The target is a DUF192 domain-containing protein from an unclassified Bartonella, possibly one domain of the full protein.

Target sequence: MKTIFAAIVSFLMLSTNAMAQEAMRIPVDSAPISFLTASGAHNYSVEVAQKPQELEAGLMFRKDLPHDRAMLFVFAIQRDVMMWMKNTPLPLDMVFVDNNGKVVSLAYNTTPESTILISSGFPTRYVVELNAGEIDKMNLKQGDCVVHPAIAVKCVR

Starting nanobody, numbered sequentially along the chain: QVQLVESGGGLVQPGGSLRLSCAASGFTFSTSLMAWFRQAPGKEREGVSWLVARDGSATYVDSVKDRFTISRHNANNTVYLQMNMLKPEDTAIYYCAAMELGDGKILLLDFSYWGQGTQVTVSS

Every structure and effect here is computational, so a prediction, not an assay, decides each outcome.

We begin with L101H, in the binder's CDR3, where Leu101 rests against the target's Trp84. The predicted effect on target engagement is negligible. Histidine touches the same tryptophan, which suggests that this contact does not specifically need leucine. We keep the starting sequence as our working design.

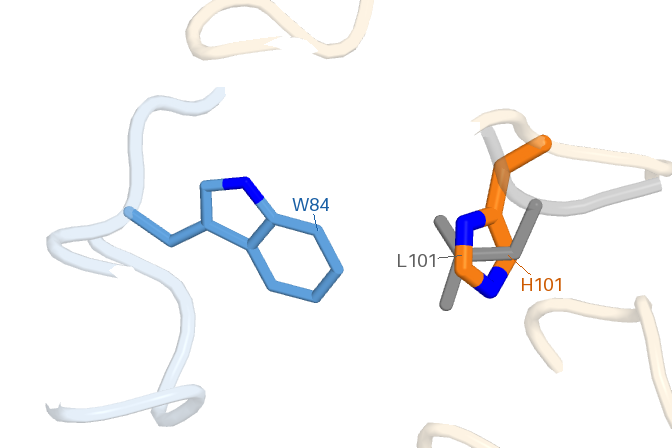
L101H beside the target's Trp84, with the old side chain in gray, the new one in orange and target residues in blue. Throughout, dashed lines are the polar contacts of just the one model drawn; the description keeps to bonds found in a majority of the models.

Next comes D103Q+K105M, both in CDR3. Asp103 forms a salt bridge with the target's Lys86, while Lys105 reaches among its Met60, Phe73 and Thr88 to pair with Glu129. Under these changes, predicted binding is worse. Gln103 still hydrogen-bonds to Lys86, and Met105 lies in much the same place as the lysine, but neither carries a charge. Losing the salt bridges is the likely cost, though we cannot divide it between them. We drop the pair.

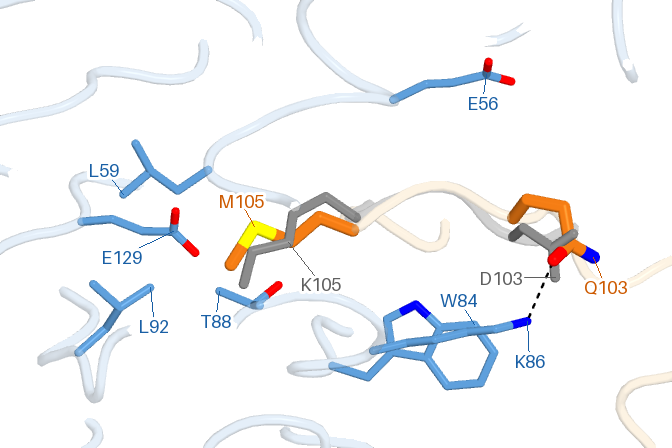
D103Q+K105M among the target's Glu56, Trp84, Lys86, Thr88 and Glu129.

Now consider L107F. This CDR3 leucine makes a backbone hydrogen bond with the target's Met82, and its side chain meets Met82, Trp84 and Leu117. The variant is expected to bind more strongly than the working design. Phenylalanine keeps all those partners, so the inference is that a broad aromatic ring covers this hydrophobic patch more fully. L107F is carried forward.

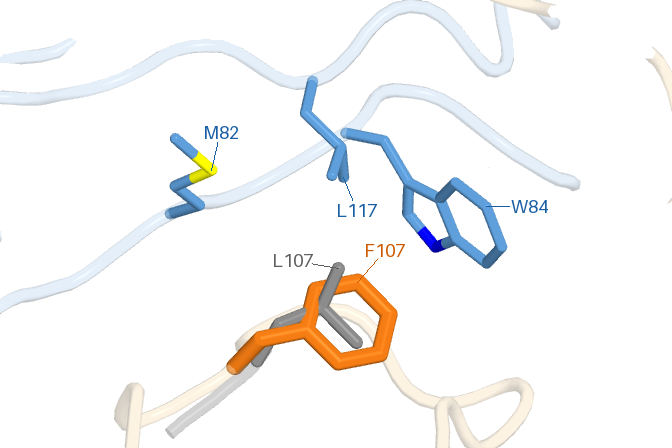
L107F with the target's Met82, Trp84 and Leu117.

One position back is I106P, replacing an isoleucine that sits against the target's Phe73, Phe75 and Met83. Carrying proline, the binder is predicted to bind worse. Pro106 touches Trp84 and Leu117 instead, and neighboring Lys105 loses hydrogen bonds to the target's Trp84 and Thr88. Proline probably distorts the loop and leaves the hydrophobic pocket unfilled. Isoleucine stays.

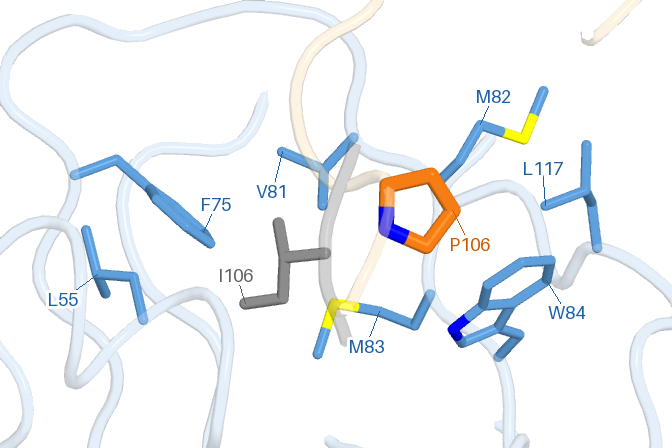
I106P amid the target's Phe75, Met83, Trp84 and Leu117.

L108P puts the same amino acid farther along CDR3, where Leu108 now touches the target's Phe75. As a result, computed affinity holds. The proline leans on the target's Arg79 instead, so the loop apparently tolerates it here, perhaps by trading one modest contact for another. The working design stays as it is.

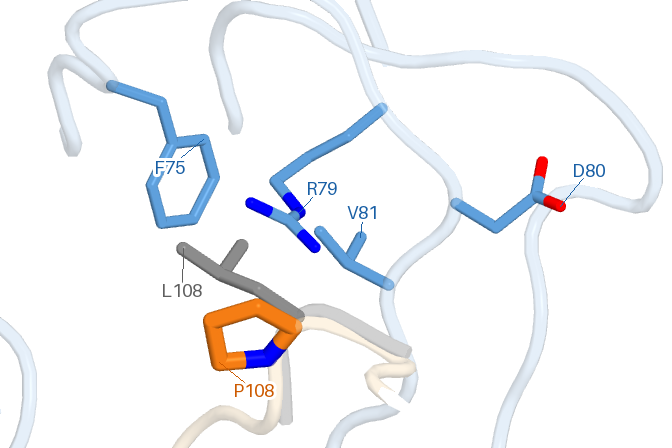
L108P near the target's Phe75 and Arg79.

The next candidate is D55Y+I106V+L108W. Asp55, in CDR2, hydrogen-bonds to the target's Thr115; Ile106 occupies the pocket by Phe73, Phe75 and Met83; and Leu108 touches Phe75. In the prediction, target engagement improves. Tyr55 spreads across the target's Trp84, Lys86 and Thr115 and hydrogen-bonds to Lys86. Val106 keeps the pocket contacts, and Trp108 spans Phe75 and Arg79. Extra surface buried by the aromatic rings is a plausible explanation, but the changes arrive together and share the credit. All three enter the working design.

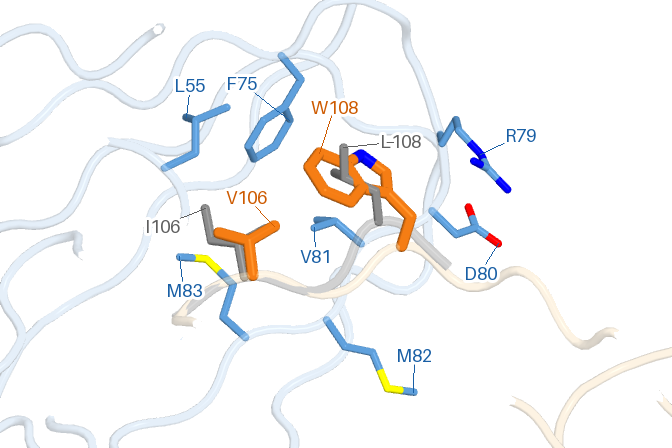
I106V and L108W with the target's Leu55, Phe75, Arg79 and Met83.

From there we try Y55P+S57G+K105V. Tyr55 has the contacts we just saw, Ser57 in CDR2 hydrogen-bonds to the target's Thr115, and Lys105 pairs with its Glu129. Modelled binding is far worse. Pro55 has no lasting contact, Gly57 only grazes the target's Ile116, and Val105 keeps backbone hydrogen bonds but has no charge to offer Glu129. Weakening both loops at once probably explains the size of the fall, and we discard the candidate.

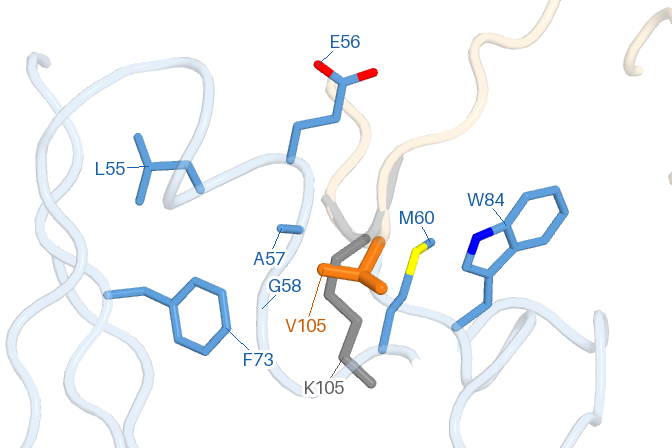
K105V near the target's Glu56, Met60, Phe73 and Trp84.

Y55P+G104Y+V106S replaces that tyrosine again, along with Gly104, whose backbone hydrogen-bonds to the target's Trp84, and Val106 in the hydrophobic pocket. We expect much weaker binding from this variant. Pro55 touches only the target's Thr115, and Tyr104 adds a contact with its Glu56. Ser106 finds a hydrogen bond to the backbone of the target's Leu55 but loses Phe73. A polar group in a greasy pocket and the missing ring at 55 could both contribute. None of these changes is kept.

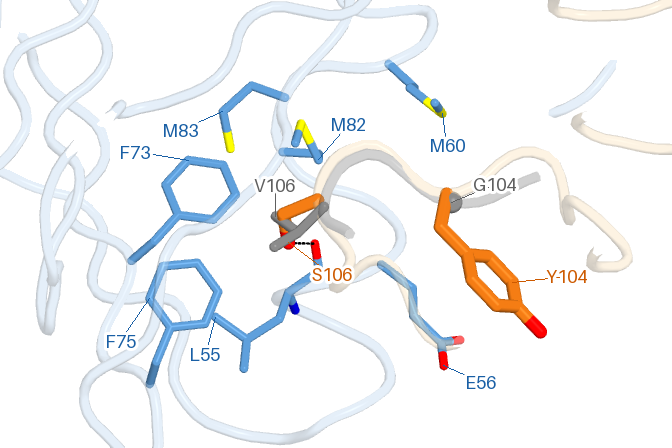
G104Y and V106S with the target's Leu55, Glu56, Phe73, Phe75 and Met83.

With L101R we return to the leucine beside the target's Trp84. Carrying arginine, the binder is predicted to bind like the working design. Arg101 hardly reaches the tryptophan, so that contact seems to contribute little, in keeping with the histidine result. We leave the leucine in place.

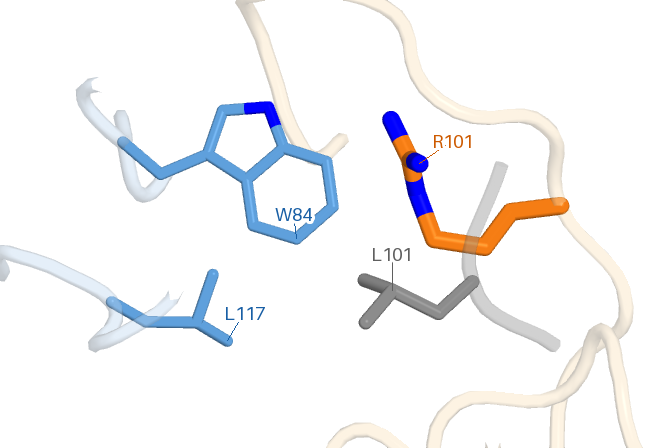
L101R near the target's Trp84 and Leu117.

Now take Y55F+F107Y+L109K. Tyr55 touches and hydrogen-bonds to the target's Lys86, Phe107 covers its Met82, Trp84 and Leu117, and Leu109 in CDR3 also rests against Met82. Computed affinity decreases. Phe55 loses Lys86, and the Tyr107 side chain no longer lies against Met82. Lys109 gains a salt bridge with the target's Asp80 and a hydrogen bond to Ser119, but these presumably fail to repay the losses. New polar contacts do not guarantee a gain, and we set this candidate aside.

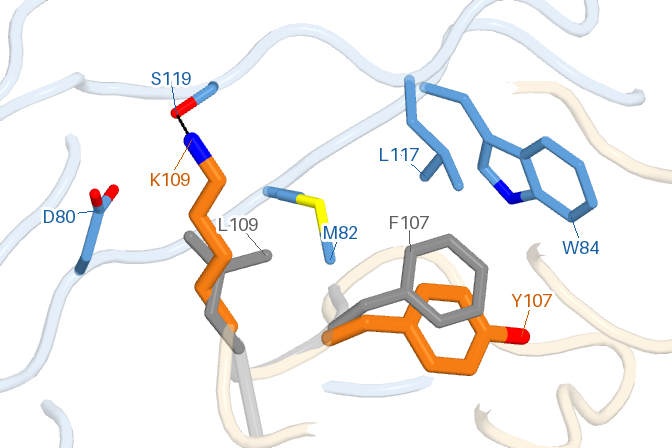
F107Y and L109K with the target's Asp80, Met82, Trp84, Leu117 and Ser119.

G104R changes only the glycine whose backbone bonds to the target's Trp84. Predicted engagement is reduced. Arg104 preserves that bond and touches the target's Glu56 without forming a salt bridge, while the binder's Tyr55 loses its hydrogen bond to Lys86. The loop may need glycine's flexibility or small size here, which would also fit the earlier candidate containing Tyr104. Glycine stays.

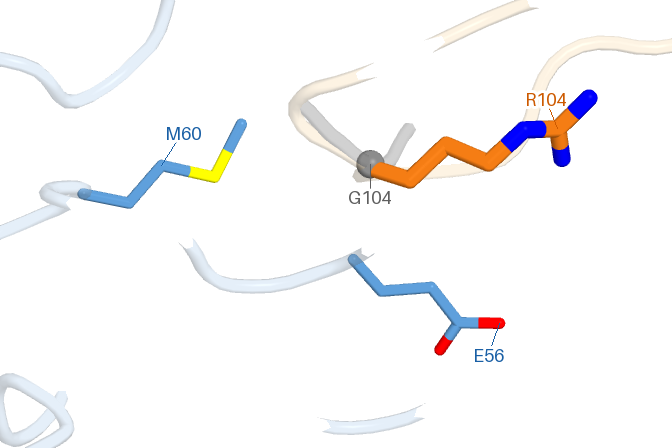
G104R beside the target's Glu56 and Met60.

In S57Q+L101V+D103T, the outgoing serine contacts the target's Thr115 and Ile116, the leucine its Trp84, and the aspartate its Lys86. Under this combination, predicted binding is far worse. Gln57 still hydrogen-bonds to that stretch of the target, Val101 still touches Trp84, and Thr103 trades the Lys86 salt bridge for a hydrogen bond to Glu56. The lost charge pair or the longer side chain at 57 may be responsible, though the contacts do not clearly explain so large a drop. We keep the working design.

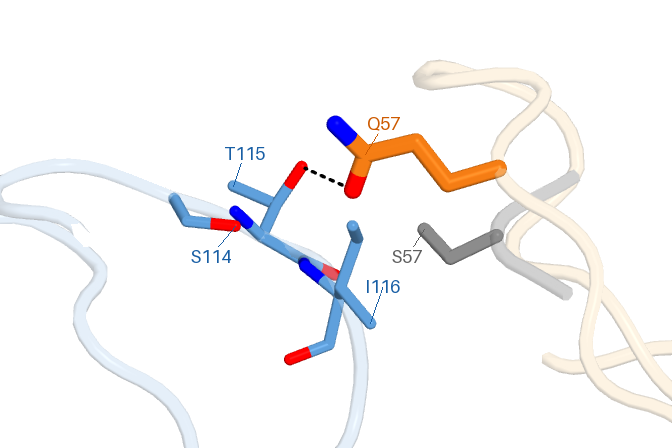
S57Q with the target's Ser114, Thr115 and Ile116.

Next is A53L+L101I. Ala53, in CDR2, has no lasting contact with the target, and Leu101 touches its Trp84. This variant is expected to bind more strongly than the working design. Yet neither new side chain holds a contact with the target, and the binder's Tyr55 loses its hydrogen bond to Lys86. The contacts do not explain the gain, and an effect on loop shape is only a guess. Both changes are carried forward.

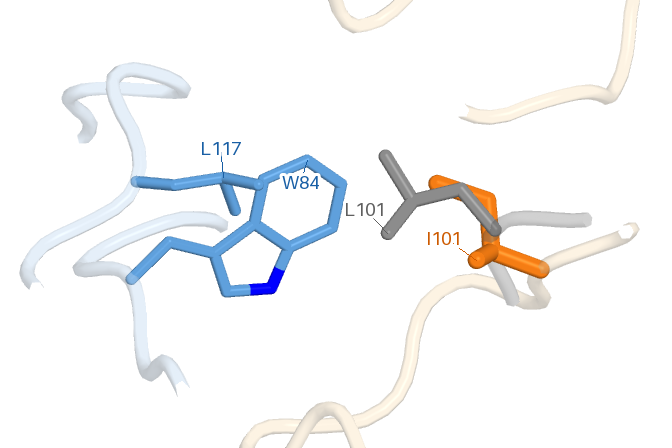
L101I near the target's Trp84 and Leu117.

S57E+D110E alters the serine bonded to the target's Thr115 and a CDR3 aspartate that now forms a salt bridge with its Arg79. Carrying both glutamates, the binder is predicted to bind far worse. Glu110 preserves the salt bridge, while Glu57 keeps a hydrogen bond to the Thr115 side chain but loses the one to its backbone. That hints at a close fit suited to serine, although neither change is tested alone. We drop both.

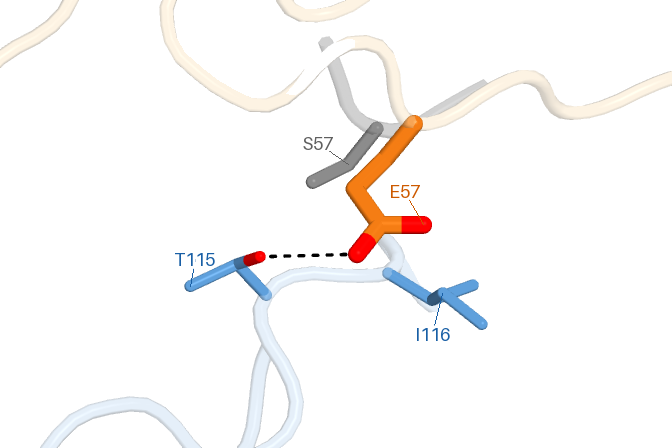
S57E beside the target's Thr115 and Ile116.

Then we have Y55Q+W108D+D110W. Tyr55 lies across the target's Trp84, Lys86 and Thr115, Trp108 now covers its Leu55, Phe75, Arg79 and Val81, and Asp110 pairs with Arg79. As a result of these changes, modelled affinity falls sharply. Gln55 retains only Thr115, and Trp110 finds no stable partner. Asp108 takes over the salt bridge to Arg79 but gives up the hydrophobic contacts. Relocating a charge pair probably cannot compensate for so much lost aromatic surface, and the working design stands.

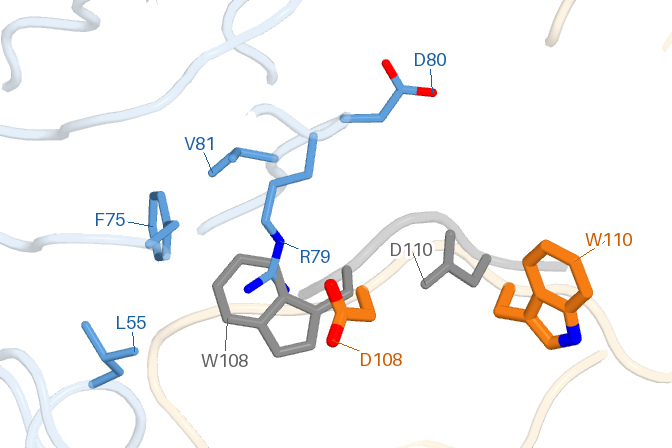
W108D and D110W with the target's Leu55, Phe75, Arg79 and Val81.

V106I restores the original isoleucine where valine touches the target's Phe73, Phe75 and Met83. The predicted engagement is comparable to that of the working design. Isoleucine keeps those contacts and also reaches the target's Leu55, so the pocket seems to accept either branched hydrophobic residue. This suggests that the earlier gain from D55Y+I106V+L108W owed more to the other two changes. We retain valine.

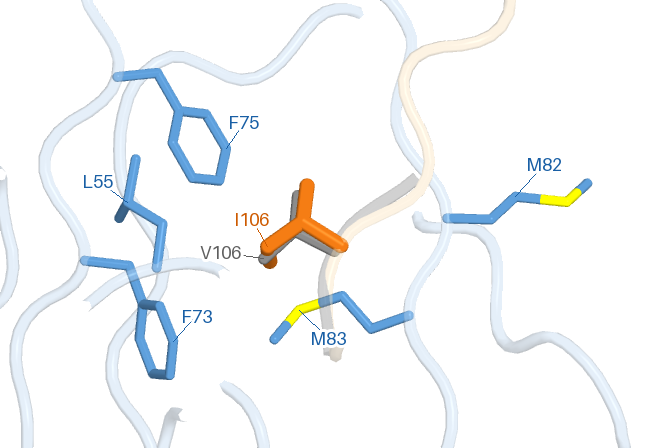
V106I among the target's Leu55, Phe73, Phe75 and Met83.

K105F replaces just the lysine that runs past the target's Met60, Phe73 and Met83 to its Glu129. Under this change, computed binding is far worse. Phenylalanine keeps the hydrophobic contacts and backbone pairing, but loses the salt bridge and the side-chain hydrogen bond to the backbone of Trp84. The binder's Asp110 also lets go of Arg79. Together with the methionine and valine candidates, this suggests that the site needs a charged tip as well as a greasy stem. Lysine stays.

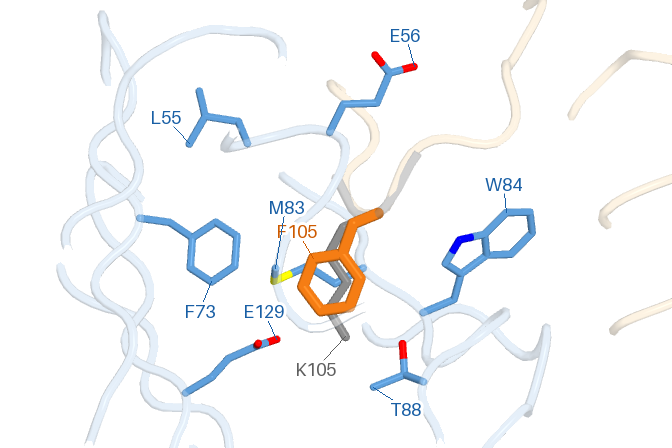
K105F with the target's Glu56, Phe73, Met83, Trp84 and Glu129.

Consider Y55D+V106I+W108P, which replaces the tyrosine over the target's Trp84 and Lys86, the valine in the pocket, and the tryptophan spanning its Leu55, Phe75, Arg79 and Val81. Much weaker binding is expected. Ile106 extends its pocket contacts, but Asp55 keeps only a hydrogen bond to Thr115, and Pro108 touches only Arg79. Since V106I alone is neutral, the loss likely comes from removing one or both aromatic side chains. We discard this candidate.

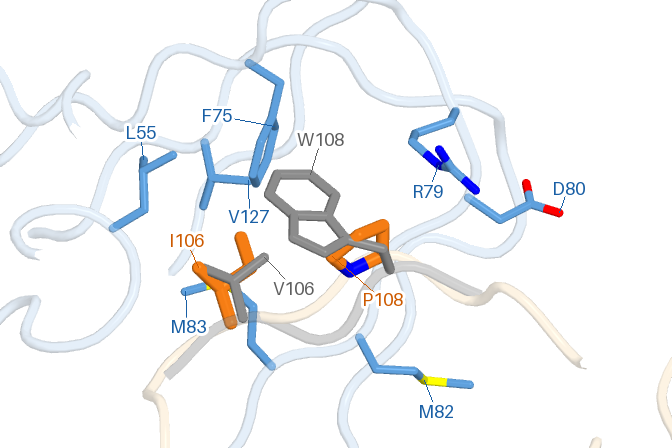
V106I and W108P with the target's Leu55, Phe75, Arg79, Met83 and Val127.

The best design overall is therefore the working design, with A53L+D55Y+L101I+I106V+L107F+L108W. It is predicted to bind far better than the starting nanobody, and its modelled interface is a confident one.

Final sequence: QVQLVESGGGLVQPGGSLRLSCAASGFTFSTSLMAWFRQAPGKEREGVSWLVLRYGSATYVDSVKDRFTISRHNANNTVYLQMNMLKPEDTAIYYCAAMEIGDGKVFWLDFSYWGQGTQVTVSS

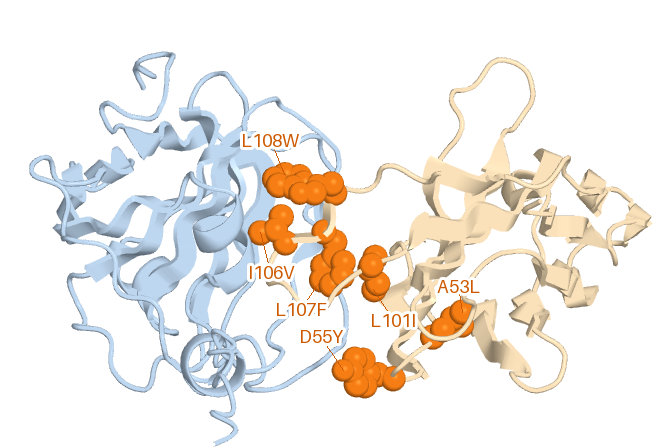
The final complex, with the target in pale blue, the binder in pale orange and the side chains that differ from the start as orange spheres.

So what does this target want? The predictions favor a CDR3 that makes backbone hydrogen bonds along the target's Asp80, Met82 and Trp84, with lysine at binder position 105 reaching Glu129. They favor valine or isoleucine at 106 for the pocket of Phe73, Phe75 and Met83, and phenylalanine at 107 over Met82, Trp84 and Leu117. Glycine is preferred at 104, while 101 tolerates varied side chains.

On evidence from combined changes, they also favor tyrosine at binder position 55 against the target's Trp84 and Lys86, tryptophan at 108 against Phe75 and Arg79, a small serine at 57 bonding to Thr115, and aspartate retained at 103 and 110. They disfavor an uncharged residue at 105, a bulky one at 104, proline or probably serine at 106, and giving up aromatic coverage in exchange for a new polar contact.